A minibinder for a RelE/StbE family toxin from Helicobacter pylori

The surface this binder covers has two neighboring parts: the exposed edge of a beta strand, and a helix that offers nonpolar side chains flanked by charged ones. It belongs to an addiction module toxin of the RelE/StbE family from Helicobacter pylori, and the binder is an 86-residue miniprotein. None of these designs has been made or assayed, so every structure and outcome here is a computed prediction.

Target sequence: MLLNGFDDSVLKEVILTLRKKEPLPPPFKDHALKGIWKPYRECHIKPDILLVYLVKDDELILVRLGSHSELF

Starting binder: QNADSPRLILLIGGPPPPGKKSLALSTSPSVVRHAMKTVEKAFKKKAKKSGKKEEIEREMRAVMIIFRAILEILEEEEEEEQQQQQ

The two are predicted to dock like this:
Amino acid sequence: MLLNGFDDSVLKEVILTLRKKEPLPPPFKDHALKGIWKPYRECHIKPDILLVYLVKDDELILVRLGSHSELF
Amino acid sequence: QNADSPRLILLIGGPPPPGKKSLALSTSPSVVRHAMKTVEKAFKKKAKKSGKKEEIEREMRAVMIIFRAILEILEEEEEEEQQQQQ
Repeated sequence: MLLNGFDDSVLKEVILTLRKKEPLPPPFKDHALKGIWKPYRECHIKPDILLVYLVKDDELILVRLGSHSELF
Repeated sequence: QNADSPRLILLIGGPPPPGKKSLALSTSPSVVRHAMKTVEKAFKKKAKKSGKKEEIEREMRAVMIIFRAILEILEEEEEEEQQQQQ
């Protein structure tokens, strides 16, 4: 469930951190996805809003943003 | 220099094979704005033709949020580069 008027400041910070190839701080609960989503990862922009991404071959691939039920 | 970071790629659509509709984020803000408008128009056209309009519109909003974050990053980088060069 994404809201209109979403404050993207946290999302921007996550993107910049990942571009620098730096680890996300623990509150983001960054972890690898399994199954058909391998090798993609997810992290928590907000407790209920996830970003699905992958860092590969000097690319940061941004895939999906939303609640768990909206993404999976 | 300022190219130490990985290139930013935005995939549009469900679970990706890499290289489908993508946007390289080392391009200028004006290119990204044009891509945002083009993609938004495509989503709206798809939503009109689909029985799943609400689902498509949710996906569109999520994609536009990511586009906006990317655009803001690129605009801030362009402004910083201009200040450092001037």

The binder's first strand, from R7 to L11, pairs through backbone hydrogen bonds with target D58, L60 and L62. Its second helix lays I65, I66, A69, I70 and I73 across a nonpolar patch that includes target L11, I15, L16, L62 and L65. Farther along, binder E72 and E76 form salt bridges with target K12, and binder E77 with target R19. Mutations always refer to the binder, and each mutant is built on and compared with the running best, initially this starting design.

R58E + A69I scores below the running best. Binder R58 only grazes target E70, and the glutamate that replaces it puts two negative charges side by side. At position 69, alanine rests on target L11, while isoleucine also reaches D8, K12 and I15. Charge repulsion or crowding under the helix could each be responsible.

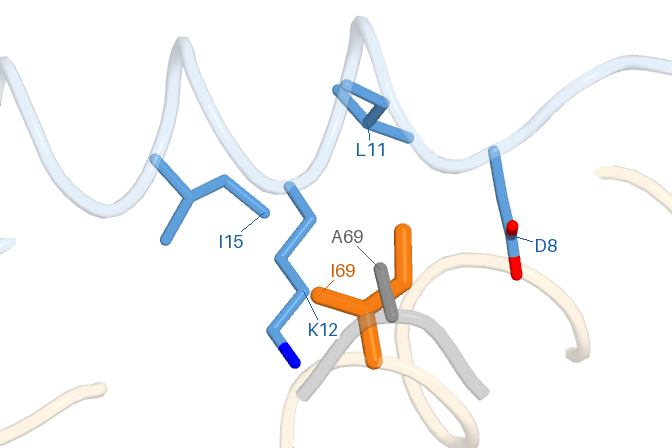
A69I beside target D8, L11, K12 and I15, with the old side chain in gray, the new one in orange and target residues in blue. These views use one predicted model apiece and draw its polar contacts as dashes; the text counts only contacts that most of the models share.

L8W + I73E is predicted to be strongly deleterious, and the binder no longer settles into a reliable pose. Before the change, L8 lies against target R19 and L60, and I73 against K12, I15 and L16. A bulky indole may not fit the first site, and a carboxylate is a poor partner for the nonpolar side chains of the second.

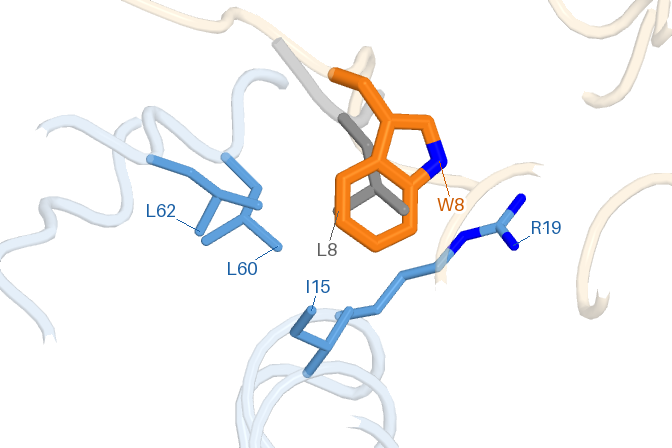
L8W with target I15, R19, L60 and L62.

I9V is predicted to be neutral. Valine keeps the packing against target E59 and I61 and the backbone hydrogen bonds to L60 and L62. Both residues are beta-branched and suit a strand, so isoleucine's extra carbon seems dispensable. I9 stays.

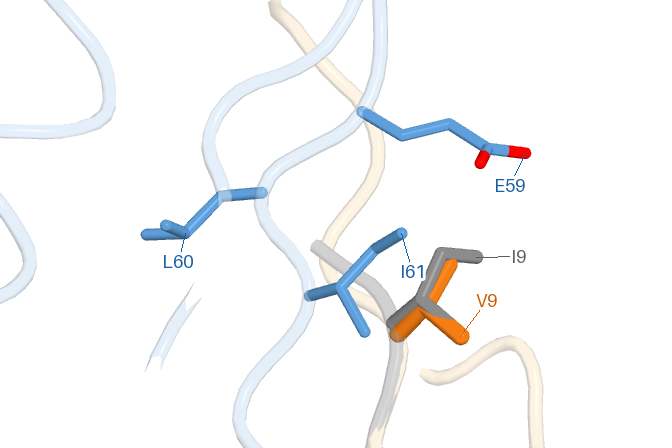
I9V with target E59, L60 and I61.

S5R scores level with the running best. Serine hardly reaches target R19, whereas arginine lies against it, and binder P6 gains a hydrogen bond to the same residue. Bringing two positive charges together may offset the added contact. The mutation is not kept.

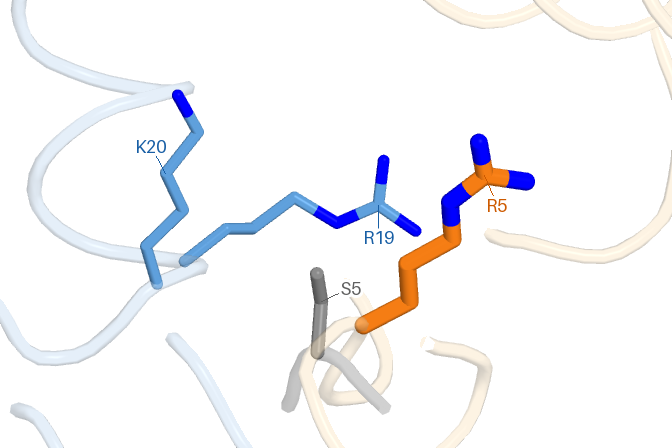
S5R with target R19 and K20.

R7H + I73M comes out deleterious in the prediction. Histidine preserves the backbone bonds to target D58 and L60, and methionine touches K12, I15 and L16 just as isoleucine does. Binder E72 stops packing against target K12, but otherwise the contacts offer little explanation.

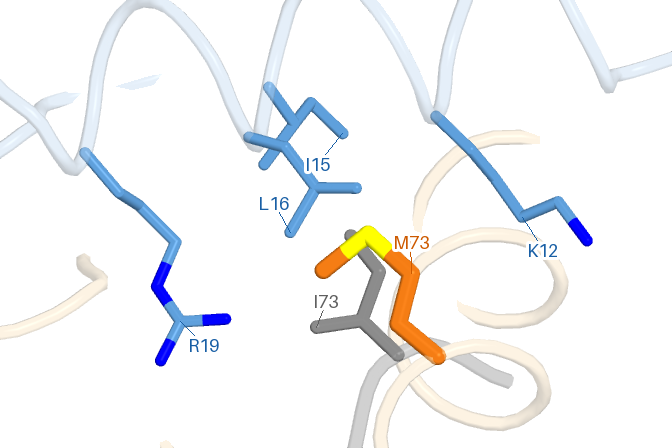
I73M with target K12, I15, L16 and R19.

S5I + I73V also scores below the running best. Isoleucine at position 5 finds no lasting partner. Valine at 73 keeps target I15 and L16 and trades K12 for R19. Farther away, binder L11 loses target I61 and binder I65 loses target L2, hinting at a looser fit that cannot be pinned on either mutation.

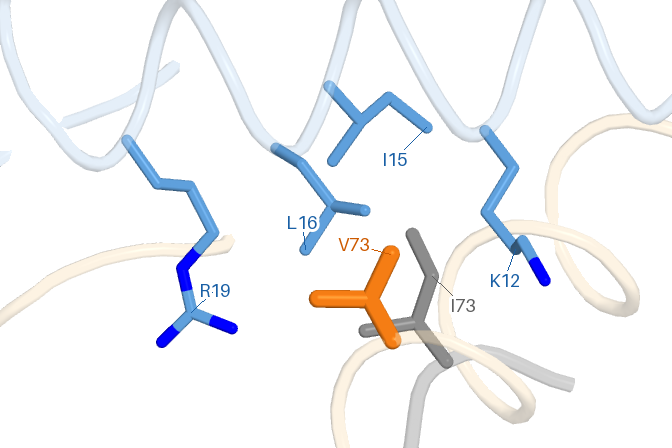
I73V with target K12, I15, L16 and R19.

For L11N + E76F, the prediction is neutral. Asparagine gives up the leucine's packing on target I61 and V63 but keeps the backbone bond to L62. Phenylalanine loses the glutamate's salt bridge to target K12 and makes no stable contact in return. At this end of the strand, backbone pairing appears to matter more than the side chain. Neither mutation is adopted.

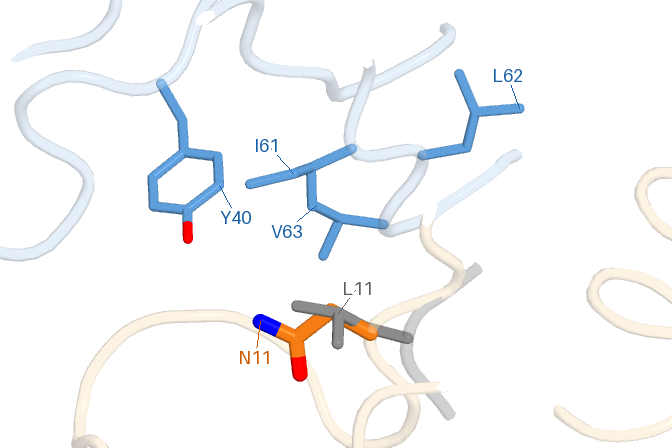
L11N with target Y40, I61, L62 and V63.

P16T + E76Q scores about the same as the running best. The binder's loop loses the contact between P16 and target Y40, and the uncharged glutamine lets go of target K12. Again the salt bridge from position 76 looks expendable, as solvent-exposed ion pairs often are. The starting design remains in place.

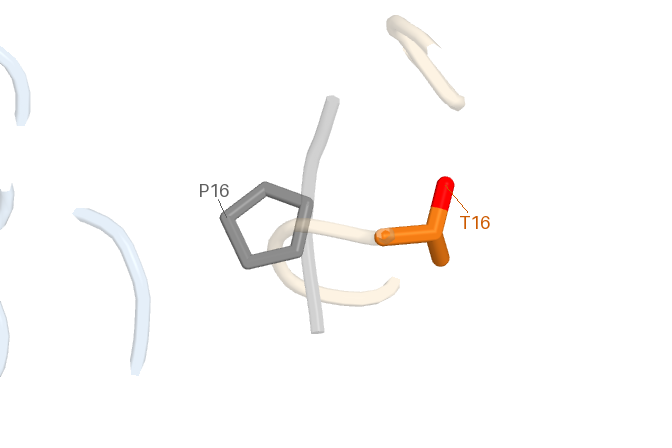
P16T, with the old binder laid onto the new pose and no target residue near enough to draw.

A62I + A69Q scores far below the running best, with no dependable placement of the binder. The two alanines face the target from the same helix, A62 against target L65 and A69 against target L11. Larger side chains could prop the helix away from the surface, and glutamine also brings a polar amide to a nonpolar contact.

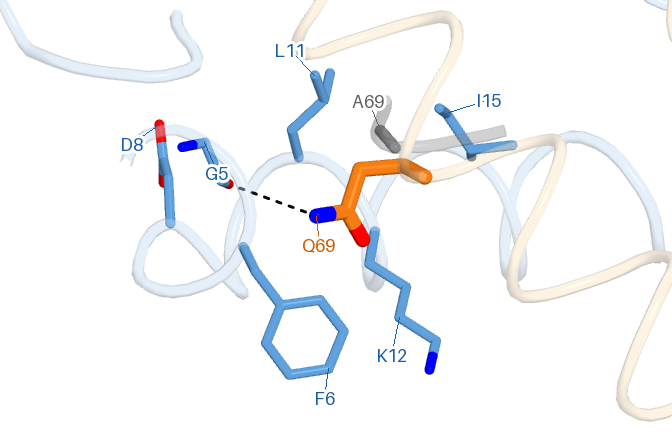
A69Q with target G5, F6, D8, L11, K12 and I15.

R7W + A69S is predicted to be deleterious. Position 7 loses its backbone bonds to target D58 and L60, and binder P6 and L8 both come away from target R19, as though the start of the strand were peeling off. Serine still touches target L11 and adds a hydrogen bond to D8, and binder E59 gains a salt bridge to target R64. The weakened strand pairing is a plausible cause, though the serine may contribute.

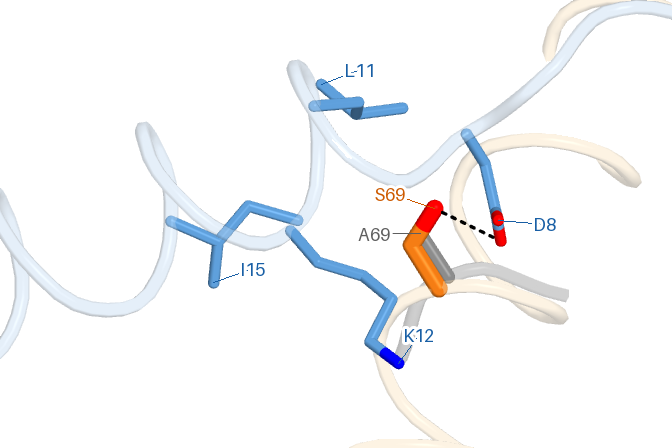
A69S with target D8, L11, K12 and I15.

P6L scores above the running best. Proline touches target R19, K21 and E59. Leucine keeps these, extends to V55, D58 and L60, and forms a backbone-to-backbone hydrogen bond with R19. It has a longer nonpolar reach and the backbone NH that proline lacks, so it probably anchors the entry to the strand more firmly, even though binder I65 loses touch with target L2. P6L is carried forward as the new running best.

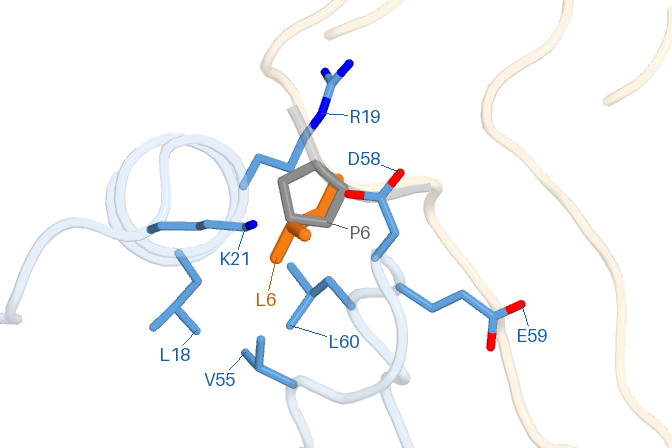
P6L with target L18, R19, K21, V55, D58, E59 and L60.

The prediction for R68S is deleterious. Arginine reaches across to target M1, while the short serine only brushes D8, and a salt bridge between binder R7 and target E59 also disappears. A long, positive side chain probably suits this spot, between the target's N-terminus and an aspartate.

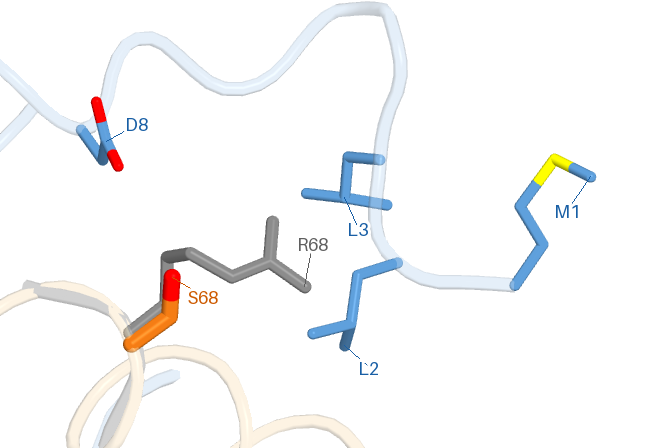
R68S with target M1, L2, L3 and D8.

E59H is predicted to be neutral and is left out. The binder's glutamate has no persistent partner in the running best, and histidine only skims target R64, so little is gained or lost at this fringe of the interface.

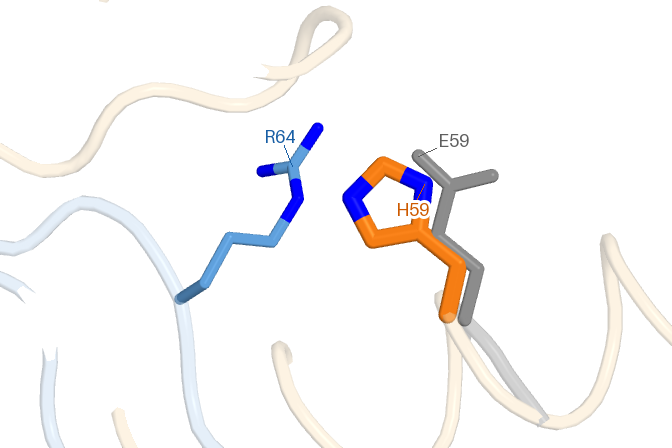
E59H with target R64.

R61Y + I66P falls far below the running best, and no trustworthy pose emerges. Binder R61 has only glancing contact with target L3 and N4, but I66 sits on target L62 and L65 in the middle of the nonpolar patch. Proline would remove much of that packing and break the helix's hydrogen bonding, which makes it the likelier culprit, although the pair is not separated.

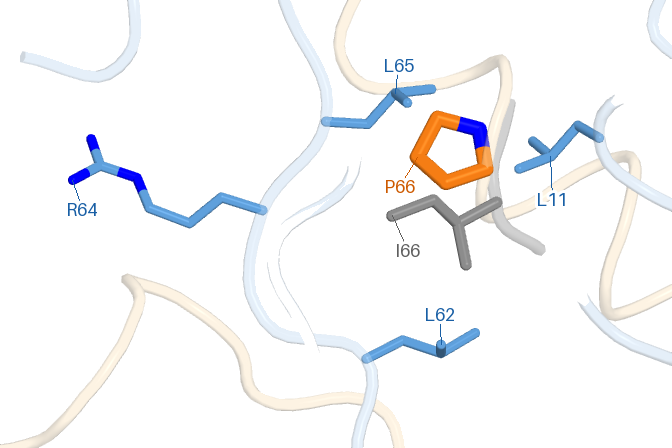
I66P with target L11, L62, R64 and L65.

P16I scores on a par with the running best. In this background the proline touches target W37. Isoleucine adds I36, and binder R58 comes to rest on target E70. Extra contact from this loop brings no predicted benefit, so P16 stays.

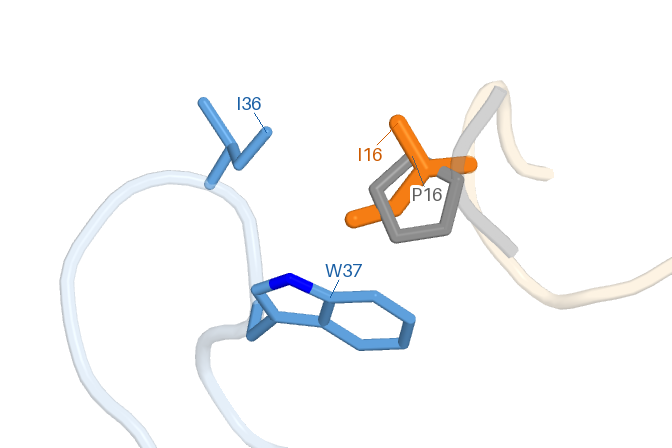
P16I with target I36 and W37.

S5R + I73A is predicted to be beneficial. Arginine lies against target R19 despite their shared charge. Alanine keeps target I15 and L16 but no longer touches K12, while binder E77 gains packing on target L16 and binder E72 loses its salt bridge to K12. The smaller residue may let the helix settle closer. S5R alone was neutral earlier, which points toward I73A, but that was before P6L, so the credit belongs to the pair. Both join the running best.

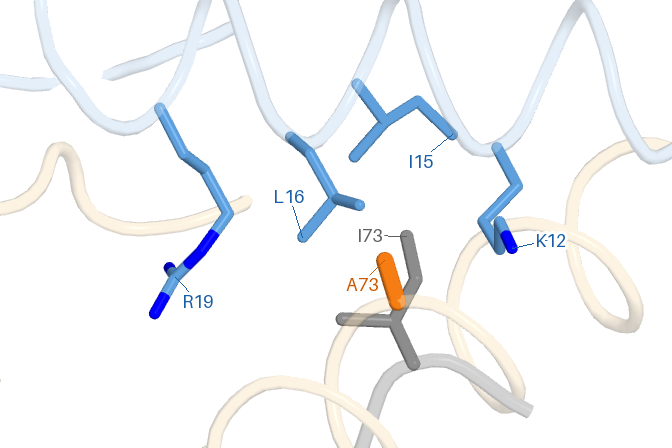
I73A with target K12, I15, L16 and R19.

L10Y + E77K is predicted to be highly deleterious, and the pose shifts. Tyrosine leaves the leucine's place on target L62 and lies against R64. Lysine loses the glutamate's packing on target L16 and its salt bridge to R19, which a positive charge would repel. The strand seems to slip out of register: binder A3 takes over L6's backbone bond to target R19, and binder D4 and R5 now pair with target D58.

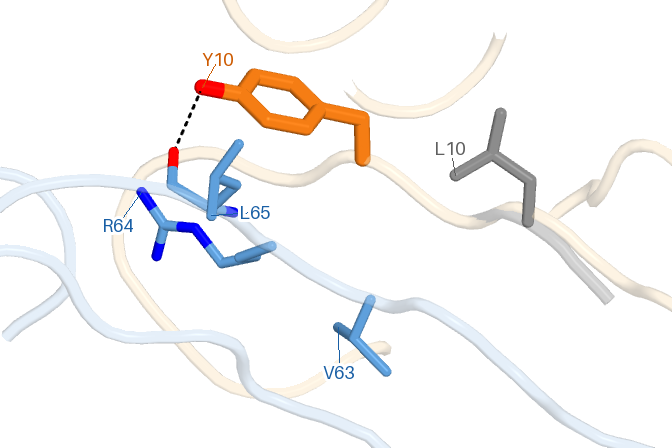
L10Y with target V63, R64 and L65, the old binder laid onto the new pose.

I9V, now in the updated background, is again predicted to be neutral. Valine retains the contacts with target E59 and I61 and the backbone bonds to L60 and L62. Binder R7 gains a hydrogen bond to the backbone of target D57, and binder L11 loses target I61. Isoleucine is retained.

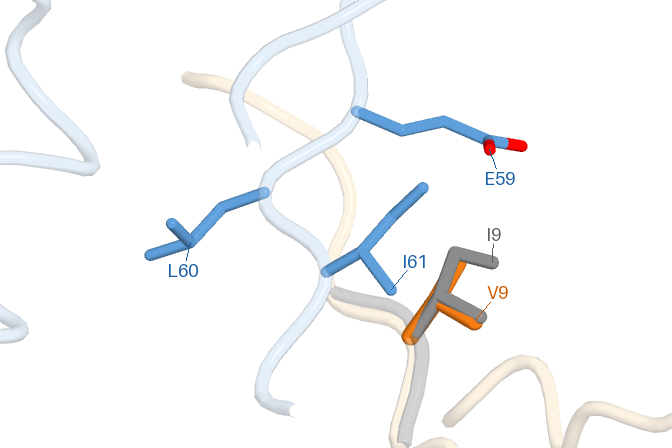
I9V with target E59, L60 and I61.

The best design overall is S5R + P6L + I73A. It scores far above the starting binder, and its interface is predicted with confidence.

Final binder: QNADRLRLILLIGGPPPPGKKSLALSTSPSVVRHAMKTVEKAFKKKAKKSGKKEEIEREMRAVMIIFRAILEALEEEEEEEQQQQQ

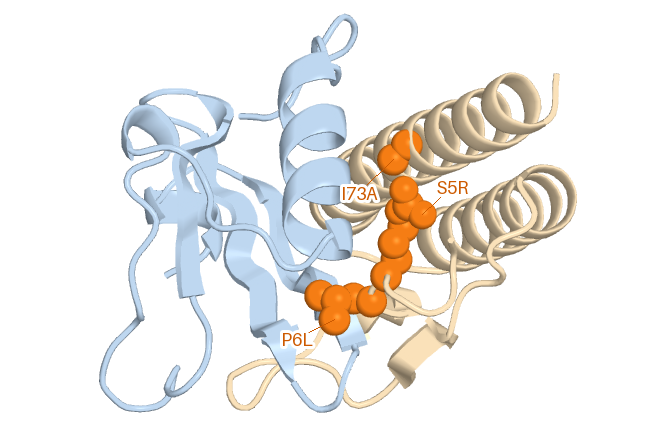
The final complex, with the target in pale blue, the binder in pale orange and the side chains that differ from the start as orange spheres.

On this target, the predictions favor a binder strand that stays paired in register with target D58, L60 and L62. Leucine at binder position 6 anchors it near target R19, V55 and L60, and is the one gain traced to a single mutation. R7 and the leucines at 8 and 10 are best retained, since every mutant that put an aromatic ring there scores lower, though always alongside another mutation. Position 9 takes isoleucine or valine, and positions 11, 16, 59 and 76 look tolerant.

On the binder's helix, the predictions favor nonpolar I65, I66 and I70 over the patch around target L62 and L65, with small alanines at 62, 69 and 73, the last in company with R5. At the rim they favor R68, which forms a salt bridge with target D8 in the final model, and E77 opposite target R19. The changes to avoid, judging from paired mutations, are bulky or polar residues at the alanine sites, proline within the helix, and charge reversals that face a like charge on the target.